# Minibinder mutations against nucleoside 2-deoxyribosyltransferase

The target is nucleoside 2-deoxyribosyltransferase.

Target sequence: MKIFKIYVCSPYSVFKDDKKKAREVAIKALAEANEYFNGDEKYELFSPVLNNSAYRNLSYPEVMAICLKQLDSCGAIFVPSEKTCDPDITQNSKGILMEMNHALINGYAIYDPGALFGAIEI

Starting binder sequence: SLSERDKNWIRGLLIFVYLVLKNHEGELNDDQKEFMEKVKEITRKAQKEDIEDLAEDFKDLYEEYKGMADENLYISLAVNSLRRIVKINEQ

Here is the predicted structure of the unmutated complex.
Amino acid sequence: MKIFKIYVCSPYSVFKDDKKKAREVAIKALAEANEYFNGDEKYELFSPVLNNSAYRNLSYPEVMAICLKQLDSCGAIFVPSEKTCDPDITQNSKGILMEMNHALINGYAIYDPGALFGAIEI
Amino acid sequence: SLSERDKNWIRGLLIFVYLVLKNHEGELNDDQKEFMEKVKEITRKAQKEDIEDLAEDFKDLYEEYKGMADENLYISLAVNSLRRIVKINEQ
């Protein structure tokens, strides 16, 4: 069975010194992604925020370089909706913009259930 | 041919990247602001016209400005979004 790795992004730098808040939001993002994929075991969900939280001595660009390599290993990105946090926070997260730009550059699959990067307005 | 879902996603992406450029226009130089105005215009056309009828317009805009892609994050996001739109329309 092929495993599809999904990079589940969530806001980080907007919370600055509140790392607990950033981790709480990342857990909510994973829960949303899990619900979106119906808990199907062929999807392996990866949170860069939770996985990389221990890199205390790395600069922001160094951590982002690691994150983008991890996105490369997934080949797919999931953008959490308003179910996880305020869309304005997600849409204005520089880290998420960098991750989205990287996915666009490389043609990776984009899962955007809240339409934050492709708003659906009739 | 494109599904209505794909067309609506393209329309929304264009609105989003224009708003990102507009909200950060103080970080843009004059040539980048000119690009932003072109993005505004093609976004307006995309709301009124069939996305498939704009395929050449998207391609022409991307080809004209693709050289700006690495100037800053907001320009890069807009250029790479146009590239994705061009590719979607080629299928």
């Amino acid at each position: 069975m092929k495993i599809f790795k999904i990079y589940v992004c969530s806001p980080y730098s907007v919370f600055k010194d509140d790392k607990k808040k950033a981790r709480e939001v990342a857990i909510k993002a994973l829960a949303e992604a899990n619900e979106y994929f119906n808990g199907d075991e062929k999807y392996e969900l990866f949170s860069p925020v939770l996985n990389n939280s221990a890199y205390r001595n790395l600069s922001y660009p160094e951590v982002m370089a690691i994150c983008l390599k991890q996105l490369d290993s997934c080949g797919a990105i999931f953008v959490p909706s308003e179910k996880t946090c305020d869309p304005d926070i997600t849409q204005n997260s520089k880290g998420i913009l960098m991750e989205m730009n990287h996915a666009l550059i490389n043609g990776y699959a984009i899962y955007d259930p809240g339409a934050l990067f492709g708003a659906i307005e009739i | 041919s494109l599904s209505e879902r794909d067309k609506n996603w393209i329309r929304g992406l264009l609105i989003f990247v224009y708003l990102v450029l507009k909200n950060h226009e103080g970080e843009l130089n004059d040539d980048q602001k000119e690009f932003m105005e072109k993005v505004k215009e093609i976004t307006r056309k995309a709301q009124k016209e069939d996305i498939e009828d704009l395929a050449e317009d998207f391609k022409d805009l991307y080809e004209e400005y693709k050289g700006m892609a690495d100037e800053n994050l907001y320009i890069s996001l807009a250029v790479n979004s146009l590239r994705r739109i061009v590719k979607i329309n080629e299928q």

All structures and binding effects here are computational predictions, not experimental measurements.

## Helices 1 and 4 around target Leu97 and Asn101

After mutation of leucine 77 to histidine, the binder likely binds more loosely. Leu77, on binder helix 4, rests against target Asn101, whereas the mutant cannot be placed reliably on the target. A polar ring may be a poor substitute for the aliphatic side chain, but there are no new contacts to confirm this. The starting sequence remains the working design.

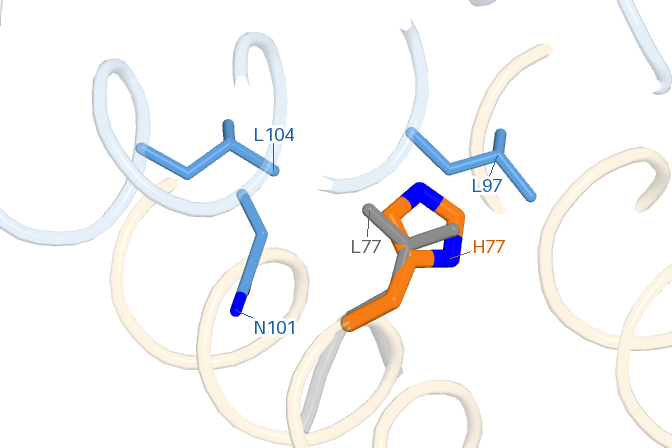
Leucine 77 to histidine, laid onto the earlier design's pose, with the old side chain in gray, the new one in orange and target Leu97, Asn101 and Leu104 in blue. Only one of the repeated predictions is pictured each time, with dashes for its possible hydrogen bonds; some don't hold up in repeat predictions, and the text doesn't count them.

The predicted effect of changing binder phenylalanine 16 to tyrosine is a reduction in binding. Phe16, on helix 1, lies against target Gln91, Leu97 and Phe117, and the tyrosine mutant has no dependable bound arrangement. Its hydroxyl may be costly to bury in this largely nonpolar patch. The mutation is dropped.

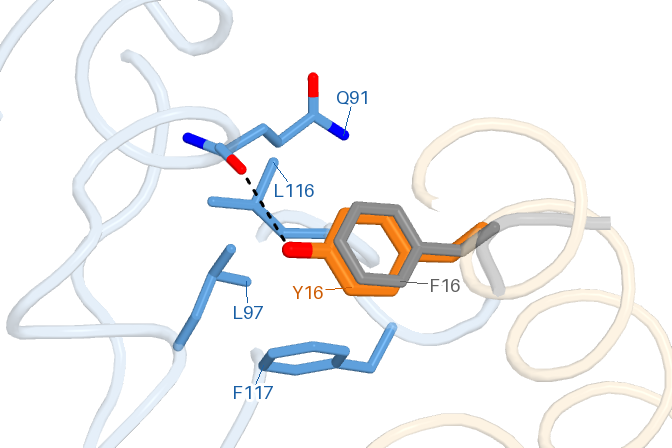
Phenylalanine 16 to tyrosine, with target Gln91, Leu97, Leu116 and Phe117.

With phenylalanine 16 to tryptophan, leucine 19 to glycine and arginine 84 to tyrosine in place in the binder, predicted binding rises sharply. Trp16 keeps target Leu97 and Phe117 and trades Gln91 for the hydrophobic Met100 and Leu116. Further along helix 1, Gly19 grazes target Gln91, where Leu19 had no lasting partner. On helix 4, Tyr84 gives up the arginine's hydrogen bonds to the backbone of target Ala103 and Tyr108, keeps Leu104 and Gly107, and adds Ile110.

The binder also resettles, so that its Val20 and Tyr74 meet target Leu97, its Asn23 hydrogen-bonds to target Gln91, and its Leu73 leaves target Lys94. Better burial of nonpolar surface is a plausible cause of the gain, though no single mutation can be credited. This mutant becomes the working design.

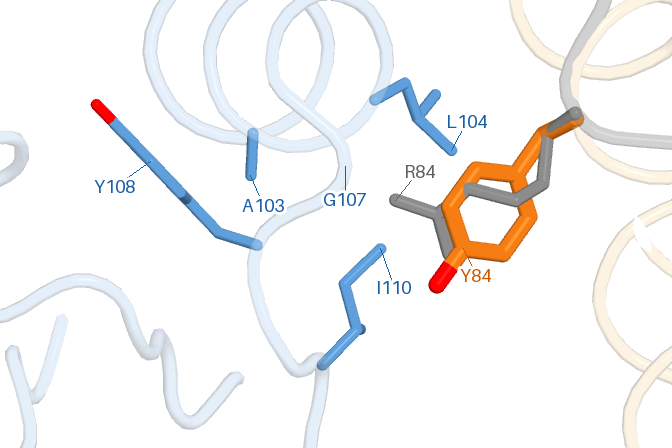
Arginine 84 to tyrosine, with target Ala103, Leu104, Gly107, Tyr108 and Ile110.

Changing leucine 73 to methionine is thought to leave the binder less able to bind the target. Leu73, on helix 4, covers target Leu97, Met98 and Asn101. Methionine retains only Leu97 of these and reaches to Lys94, which suggests that branched leucine fits this surface better than a flexible, unbranched chain. A new hydrogen bond from binder Arg5 to target Tyr36 does not appear to compensate, and Leu73 stays.

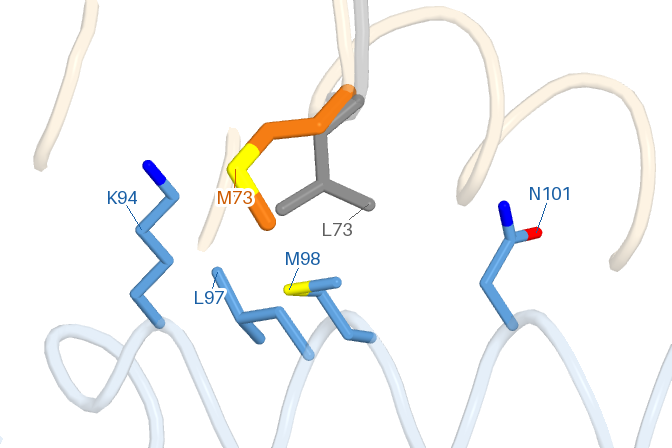
Leucine 73 to methionine, with target Lys94, Leu97, Met98 and Asn101.

Once the binder carries leucine 73 to tryptophan, asparagine 80 to histidine and tyrosine 84 to phenylalanine, binding is expected to fall far below that of the working design. His80 preserves the asparagine's hydrogen bond to target Asn101 and its contact with Ile105. However, Trp73 holds only target Met98, and Phe84 only target Leu104. Binder Asn23 also loses target Gln91, and binder Leu77 loses target Met100. Thinner packing along helix 4 may account for the result, and none of these mutations is kept.

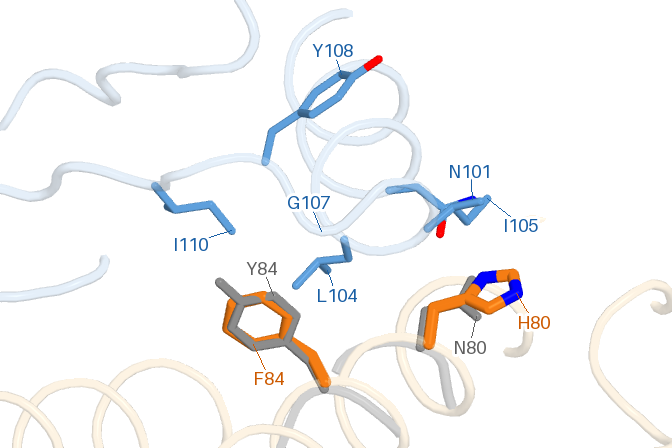
Tyrosine 84 to phenylalanine and asparagine 80 to histidine, with target Asn101, Leu104, Ile105, Gly107, Tyr108 and Ile110.

## The surface around target Ile110 and Phe117

For binder tryptophan 9 to tyrosine, tryptophan 16 to asparagine and tyrosine 84 to glutamate, the predicted change in binding is a large decrease. In the working design, Trp9 on helix 1 and Tyr84 both touch target Ile110, while Trp16 occupies the patch around target Leu97. The mutant yields no trustworthy complex. Putting polar or charged groups against these hydrophobic surfaces is a likely problem, and the mutant is discarded.

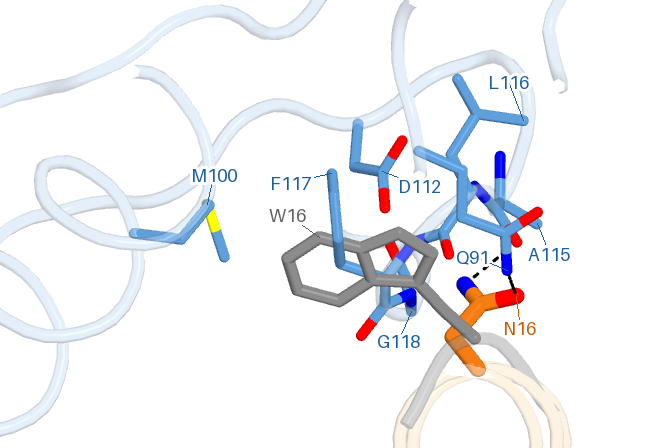
Tryptophan 16 to asparagine, with target residues including Gln91, Met100, Leu116 and Phe117.

After tyrosine 74 to alanine, leucine 77 to histidine and tyrosine 84 to serine, the binder likely binds far more loosely. These helix 4 positions previously covered target Leu97, Met100, Asn101 and the Leu104 region. The binder now docks differently, with Ala74 making no lasting contact and Ser84 hydrogen-bonding to target Tyr36. His77 sits against target Ala109 and Tyr111 and bonds to the backbone of Ile110. The new hydrogen bonds apparently cannot replace the original packing, so the working design is unchanged.

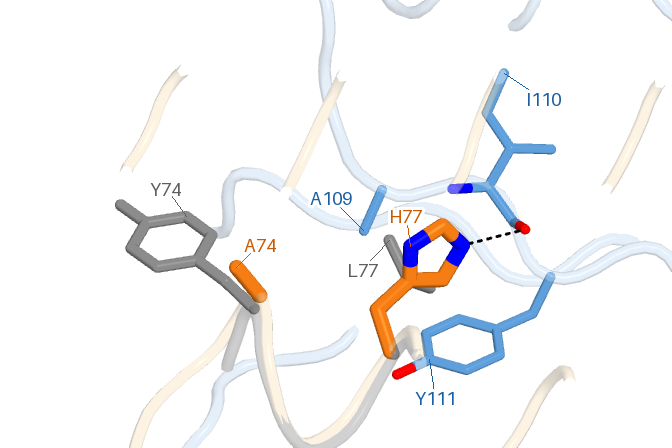
Leucine 77 to histidine and tyrosine 74 to alanine, with the old binder laid onto the new pose beside target Ala109, Ile110 and Tyr111.

The computed effect of binder glycine 12 to tyrosine, glycine 19 to histidine and tyrosine 84 to lysine is a large reduction in binding. On helix 1, Gly12 only skims target Leu116 and Phe117, as Gly19 does Gln91. In the displaced mutant, Tyr12 reaches target Leu104 and bonds to the backbone of Phe117, His19 meets target Ile120, and Lys84 exchanges the tyrosine's partners for target Ile105.

Binder Trp9 moves from target Ile110 to Leu104 and Ile105, while binder Asn23 and Leu73 lose target Gln91 and Leu97, respectively. The glycines may allow a close approach that bulky residues prevent, although the loss of Tyr84 could matter as much. The mutant is set aside.

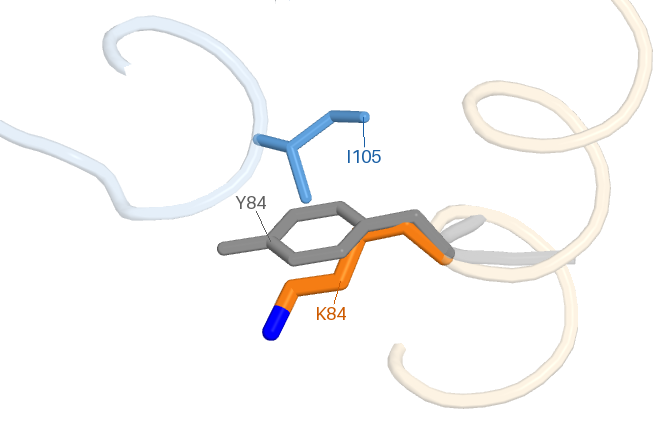
Tyrosine 84 to lysine, with the old binder laid onto the new pose beside target Ile105.

With binder arginine 5 to asparagine, tryptophan 16 to phenylalanine and leucine 73 to valine in place, modelled binding falls steeply. Position 5, on helix 1, has no consistent partner before or after. Phe16 loses target Leu116 but adds Asn101 and Leu104, while the shorter Val73 loses target Leu97 and Asn101 and picks up Lys94. Binder Asn23 parts from target Gln91, and binder Tyr84 from target Gly107. A poorer fit at position 73 would agree with the methionine mutant, but is not isolated here. Nothing is carried forward.

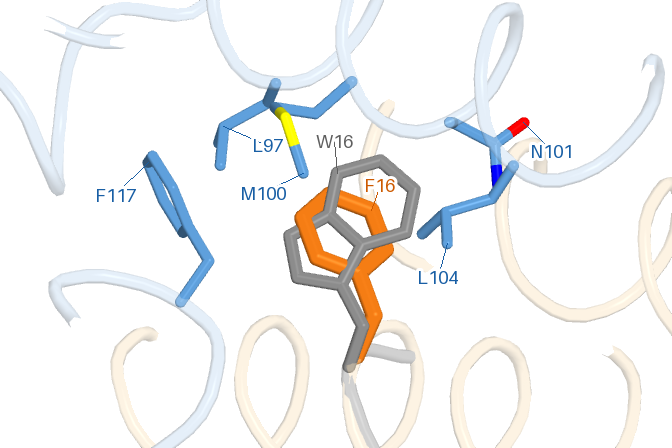
Tryptophan 16 to phenylalanine, with the old binder laid onto the new pose beside target Leu97, Met100, Asn101, Leu104 and Phe117.

Combining arginine 5 to alanine, tryptophan 16 to leucine and valine 20 to phenylalanine is predicted to leave the binder much less able to bind. Arg5 has no regular contact to lose, but Trp16 and Val20, a helical turn apart, share target Leu97. Shrinking one while enlarging the other may spoil their joint fit, though no reliable complex emerges to show it. The working design stands.

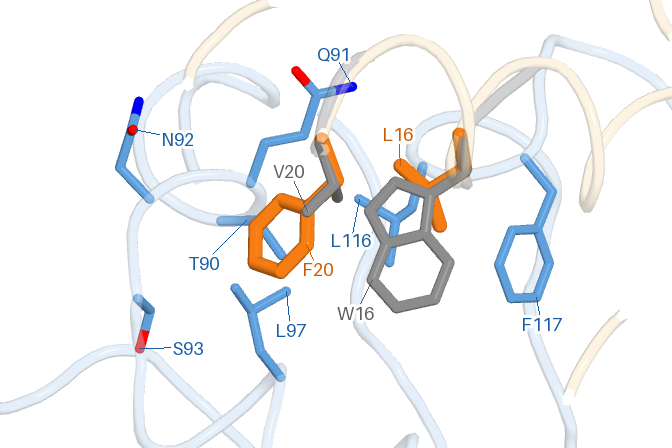
Tryptophan 16 to leucine and valine 20 to phenylalanine, laid onto the earlier design's pose near target Gln91, Leu97, Leu116 and Phe117.

Once binder tryptophan 9 is changed to phenylalanine, binding is expected to increase over the working design. Both rings contact target Ile110, so the local partner does not explain the gain. Elsewhere, binder Ile15 gains target Phe117, and binder Ser76 loses its hydrogen bond to target Asn101. The smaller ring may let helix 1 seat more comfortably. Phe9 joins the working design.

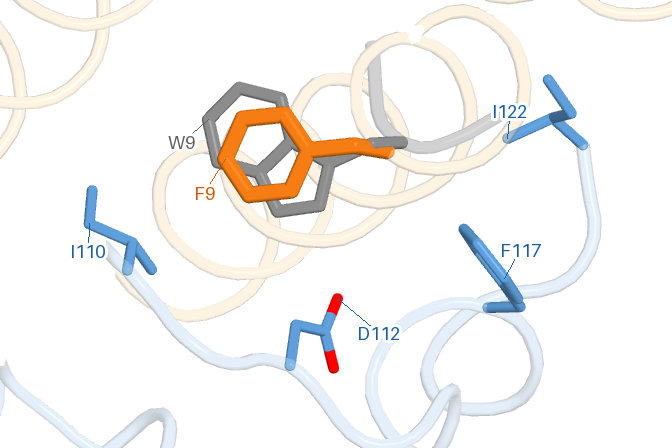
Tryptophan 9 to phenylalanine, with target Ile110, Asp112, Phe117 and Ile122.

## The flanks at target Ile105 and Ile122

For binder arginine 11 to tyrosine, serine 81 to aspartate and arginine 83 to histidine, the prediction is a large decrease in binding. Tyr11 loses the arginine's faint contact with target Phe117, and His83 loses a hydrogen bond to the backbone of target Ile105. On helix 4, Ser81 brushed target Leu104, whereas Asp81 bonds to target Asn101.

The binder slides, bringing its Leu13 to target Ile105 and its Trp16 to target Asn101. Its Phe9, Ile15 and Trp16 come away from target Ile110, Phe117 and Leu116, respectively, which probably costs more than the new bonds return. These mutations are not adopted.

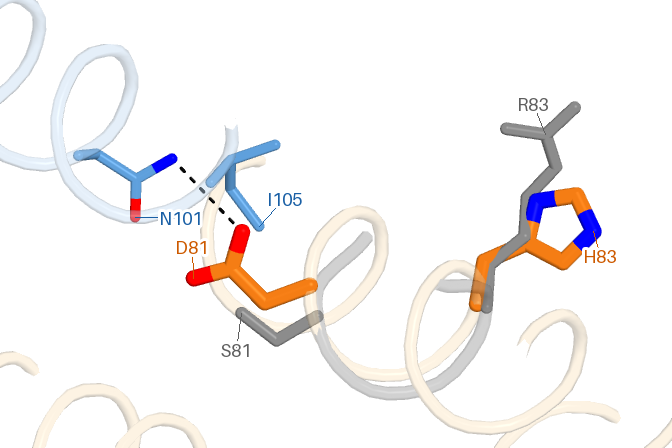
Serine 81 to aspartate and arginine 83 to histidine, with the old binder laid onto the new pose beside target Asn101 and Ile105.

After tryptophan 16 to phenylalanine, glycine 19 to phenylalanine and glutamine 47 to glutamate, the binder likely binds much more weakly. Phe16 swaps target Met100 and Leu116 for Gln91 and Phe117. Phe19 loses the glycine's light contact with target Gln91 and Ile120, and Glu47, on helix 2, loses a similarly light one with target Ile122. As the binder repositions, its Phe9 moves from target Ile110 to Gly118, and its Ile15 and Tyr18 release target Phe117 and Ile122. Bulk at position 19 is again a possible cause, and the mutant is dropped.

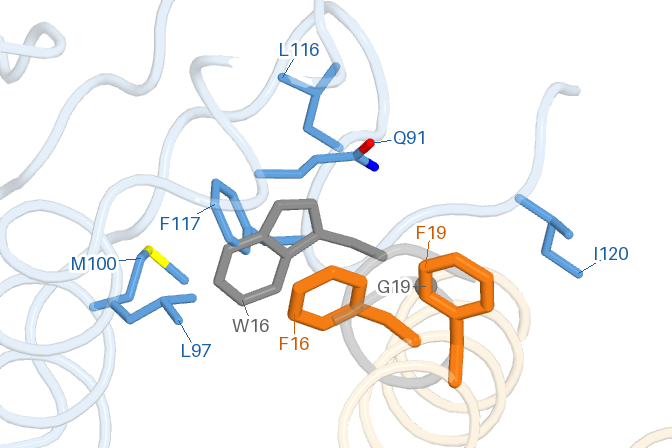
Tryptophan 16 to phenylalanine and glycine 19 to phenylalanine, with target Gln91, Leu97, Met100, Leu116, Phe117 and Ile120.

The expected effect of binder arginine 11 to lysine, arginine 44 to alanine and serine 81 to aspartate is a large reduction in binding. Lys11 loses the marginal contact with target Phe117, and Ala44, on helix 2, hardly reaches target Ile122, where the arginine rested. Asp81 again bonds to target Asn101, and helix 1 again loses contacts with target Ile110, Leu116 and Phe117. This repeated displacement implicates the aspartate, though it is never tested alone. The working design is retained.

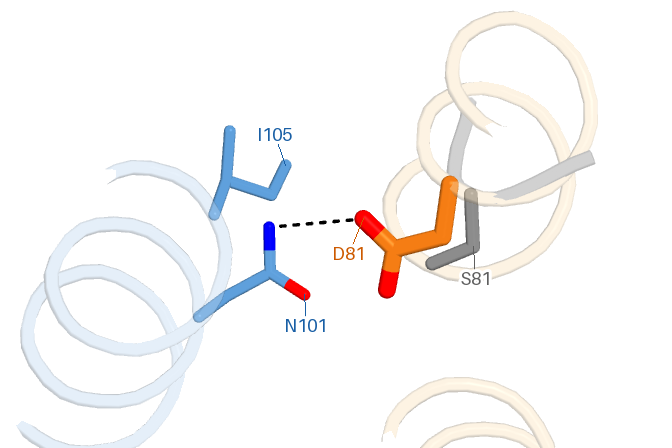
Serine 81 to aspartate, with the old binder laid onto the new pose beside target Asn101 and Ile105.

## Helix 1 along the target surface

With only tryptophan 16 to phenylalanine in place in the binder, predicted binding stays about level. Phe16 keeps target Leu97, Met100 and Leu116 and adds Thr90 and Gln91. Binder Asn23 gains a hydrogen bond to target Asp88, while binder Leu77 and Tyr84 lose target Leu97 and Gly107, respectively. Either ring seems adequate, so the loss in the mutant that also carried Phe19 and Glu47 probably depends on one or both of those residues. Trp16 stays in the working design.

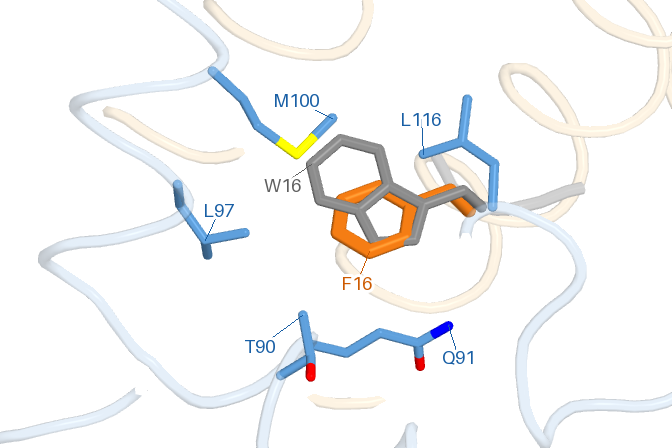
Tryptophan 16 to phenylalanine, with target Thr90, Gln91, Leu97, Met100 and Leu116.

Changing phenylalanine 9 to asparagine, isoleucine 15 to phenylalanine and methionine 36 to lysine is predicted to leave the binder better able to bind. Asn9 leaves target Ile110, lies against Tyr111 and hydrogen-bonds to Tyr36 and the backbone of Asp112, a role suited to an amide that can both donate and accept. Phe15 exchanges target Phe117 for the nonpolar Pro87, Ile120 and Ile122. Binder position 36, on helix 2, has no stable partner in either form.

Binder Arg5 now engages target Tyr36, and binder Trp16 bonds to target Thr90 while losing Leu116. Binder His24 loses its bond to the backbone of target Gln91, and binder Leu73 loses target Met98. The contacts point to positions 9 and 15 without separating their contributions, and all three mutations are kept.

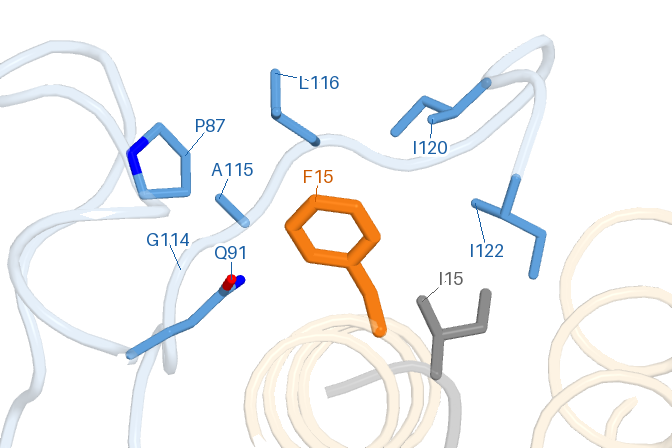
Isoleucine 15 to phenylalanine, with target residues including Pro87, Gln91, Leu116, Ile120 and Ile122.

## The whole interface

This last mutant is the best design overall and is predicted to bind far better than the starting binder, through a confidently modelled interface. It differs from the start in carrying Asn9, Phe15, Trp16, Gly19, Lys36 and Tyr84.

Final binder sequence: SLSERDKNNIRGLLFWVYGVLKNHEGELNDDQKEFKEKVKEITRKAQKEDIEDLAEDFKDLYEEYKGMADENLYISLAVNSLRYIVKINEQ

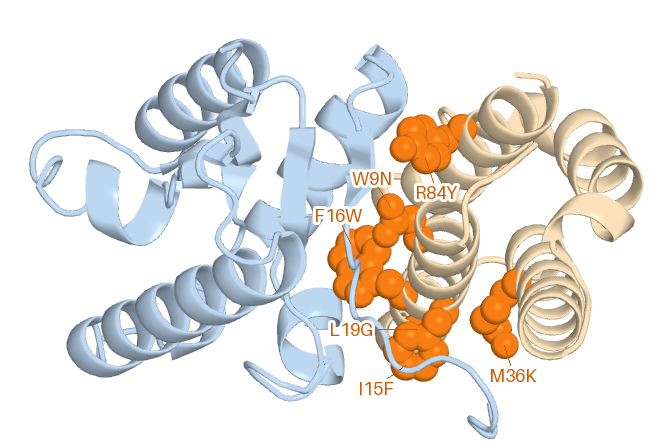
The final complex, with the target in pale blue, the binder in pale orange and side chains that differ from the start as orange spheres.

The predictions favor a hydrophobic center built from binder helices 1 and 4. Position 16 suits tryptophan or phenylalanine against target Leu97 and Met100, supported by binder Val20, Tyr74 and leucines at 73 and 77. On the flanks, binder Tyr84 covers target Leu104 and Ile110, and binder Phe15 covers target Pro87, Ile120 and Ile122, although both were introduced only in combinations. Binder Tyr18 and helix 2 also gather around target Ile122.

Around that center, the predictions favor amides with hydrogen-bond partners: binder Asn9 with target Tyr36 and Asp112, binder Asn23 with target Asp88, Gln91 and Asn92, and binder Asn80 with target Asn101.

Single mutations argue against tyrosine at binder position 16, methionine at 73 and histidine at 77. Combined mutants suggest, less firmly, avoiding bulky replacements for the glycines at 12 and 19, nonaromatic residues at 16, aspartate at 81, and small or charged residues at 84.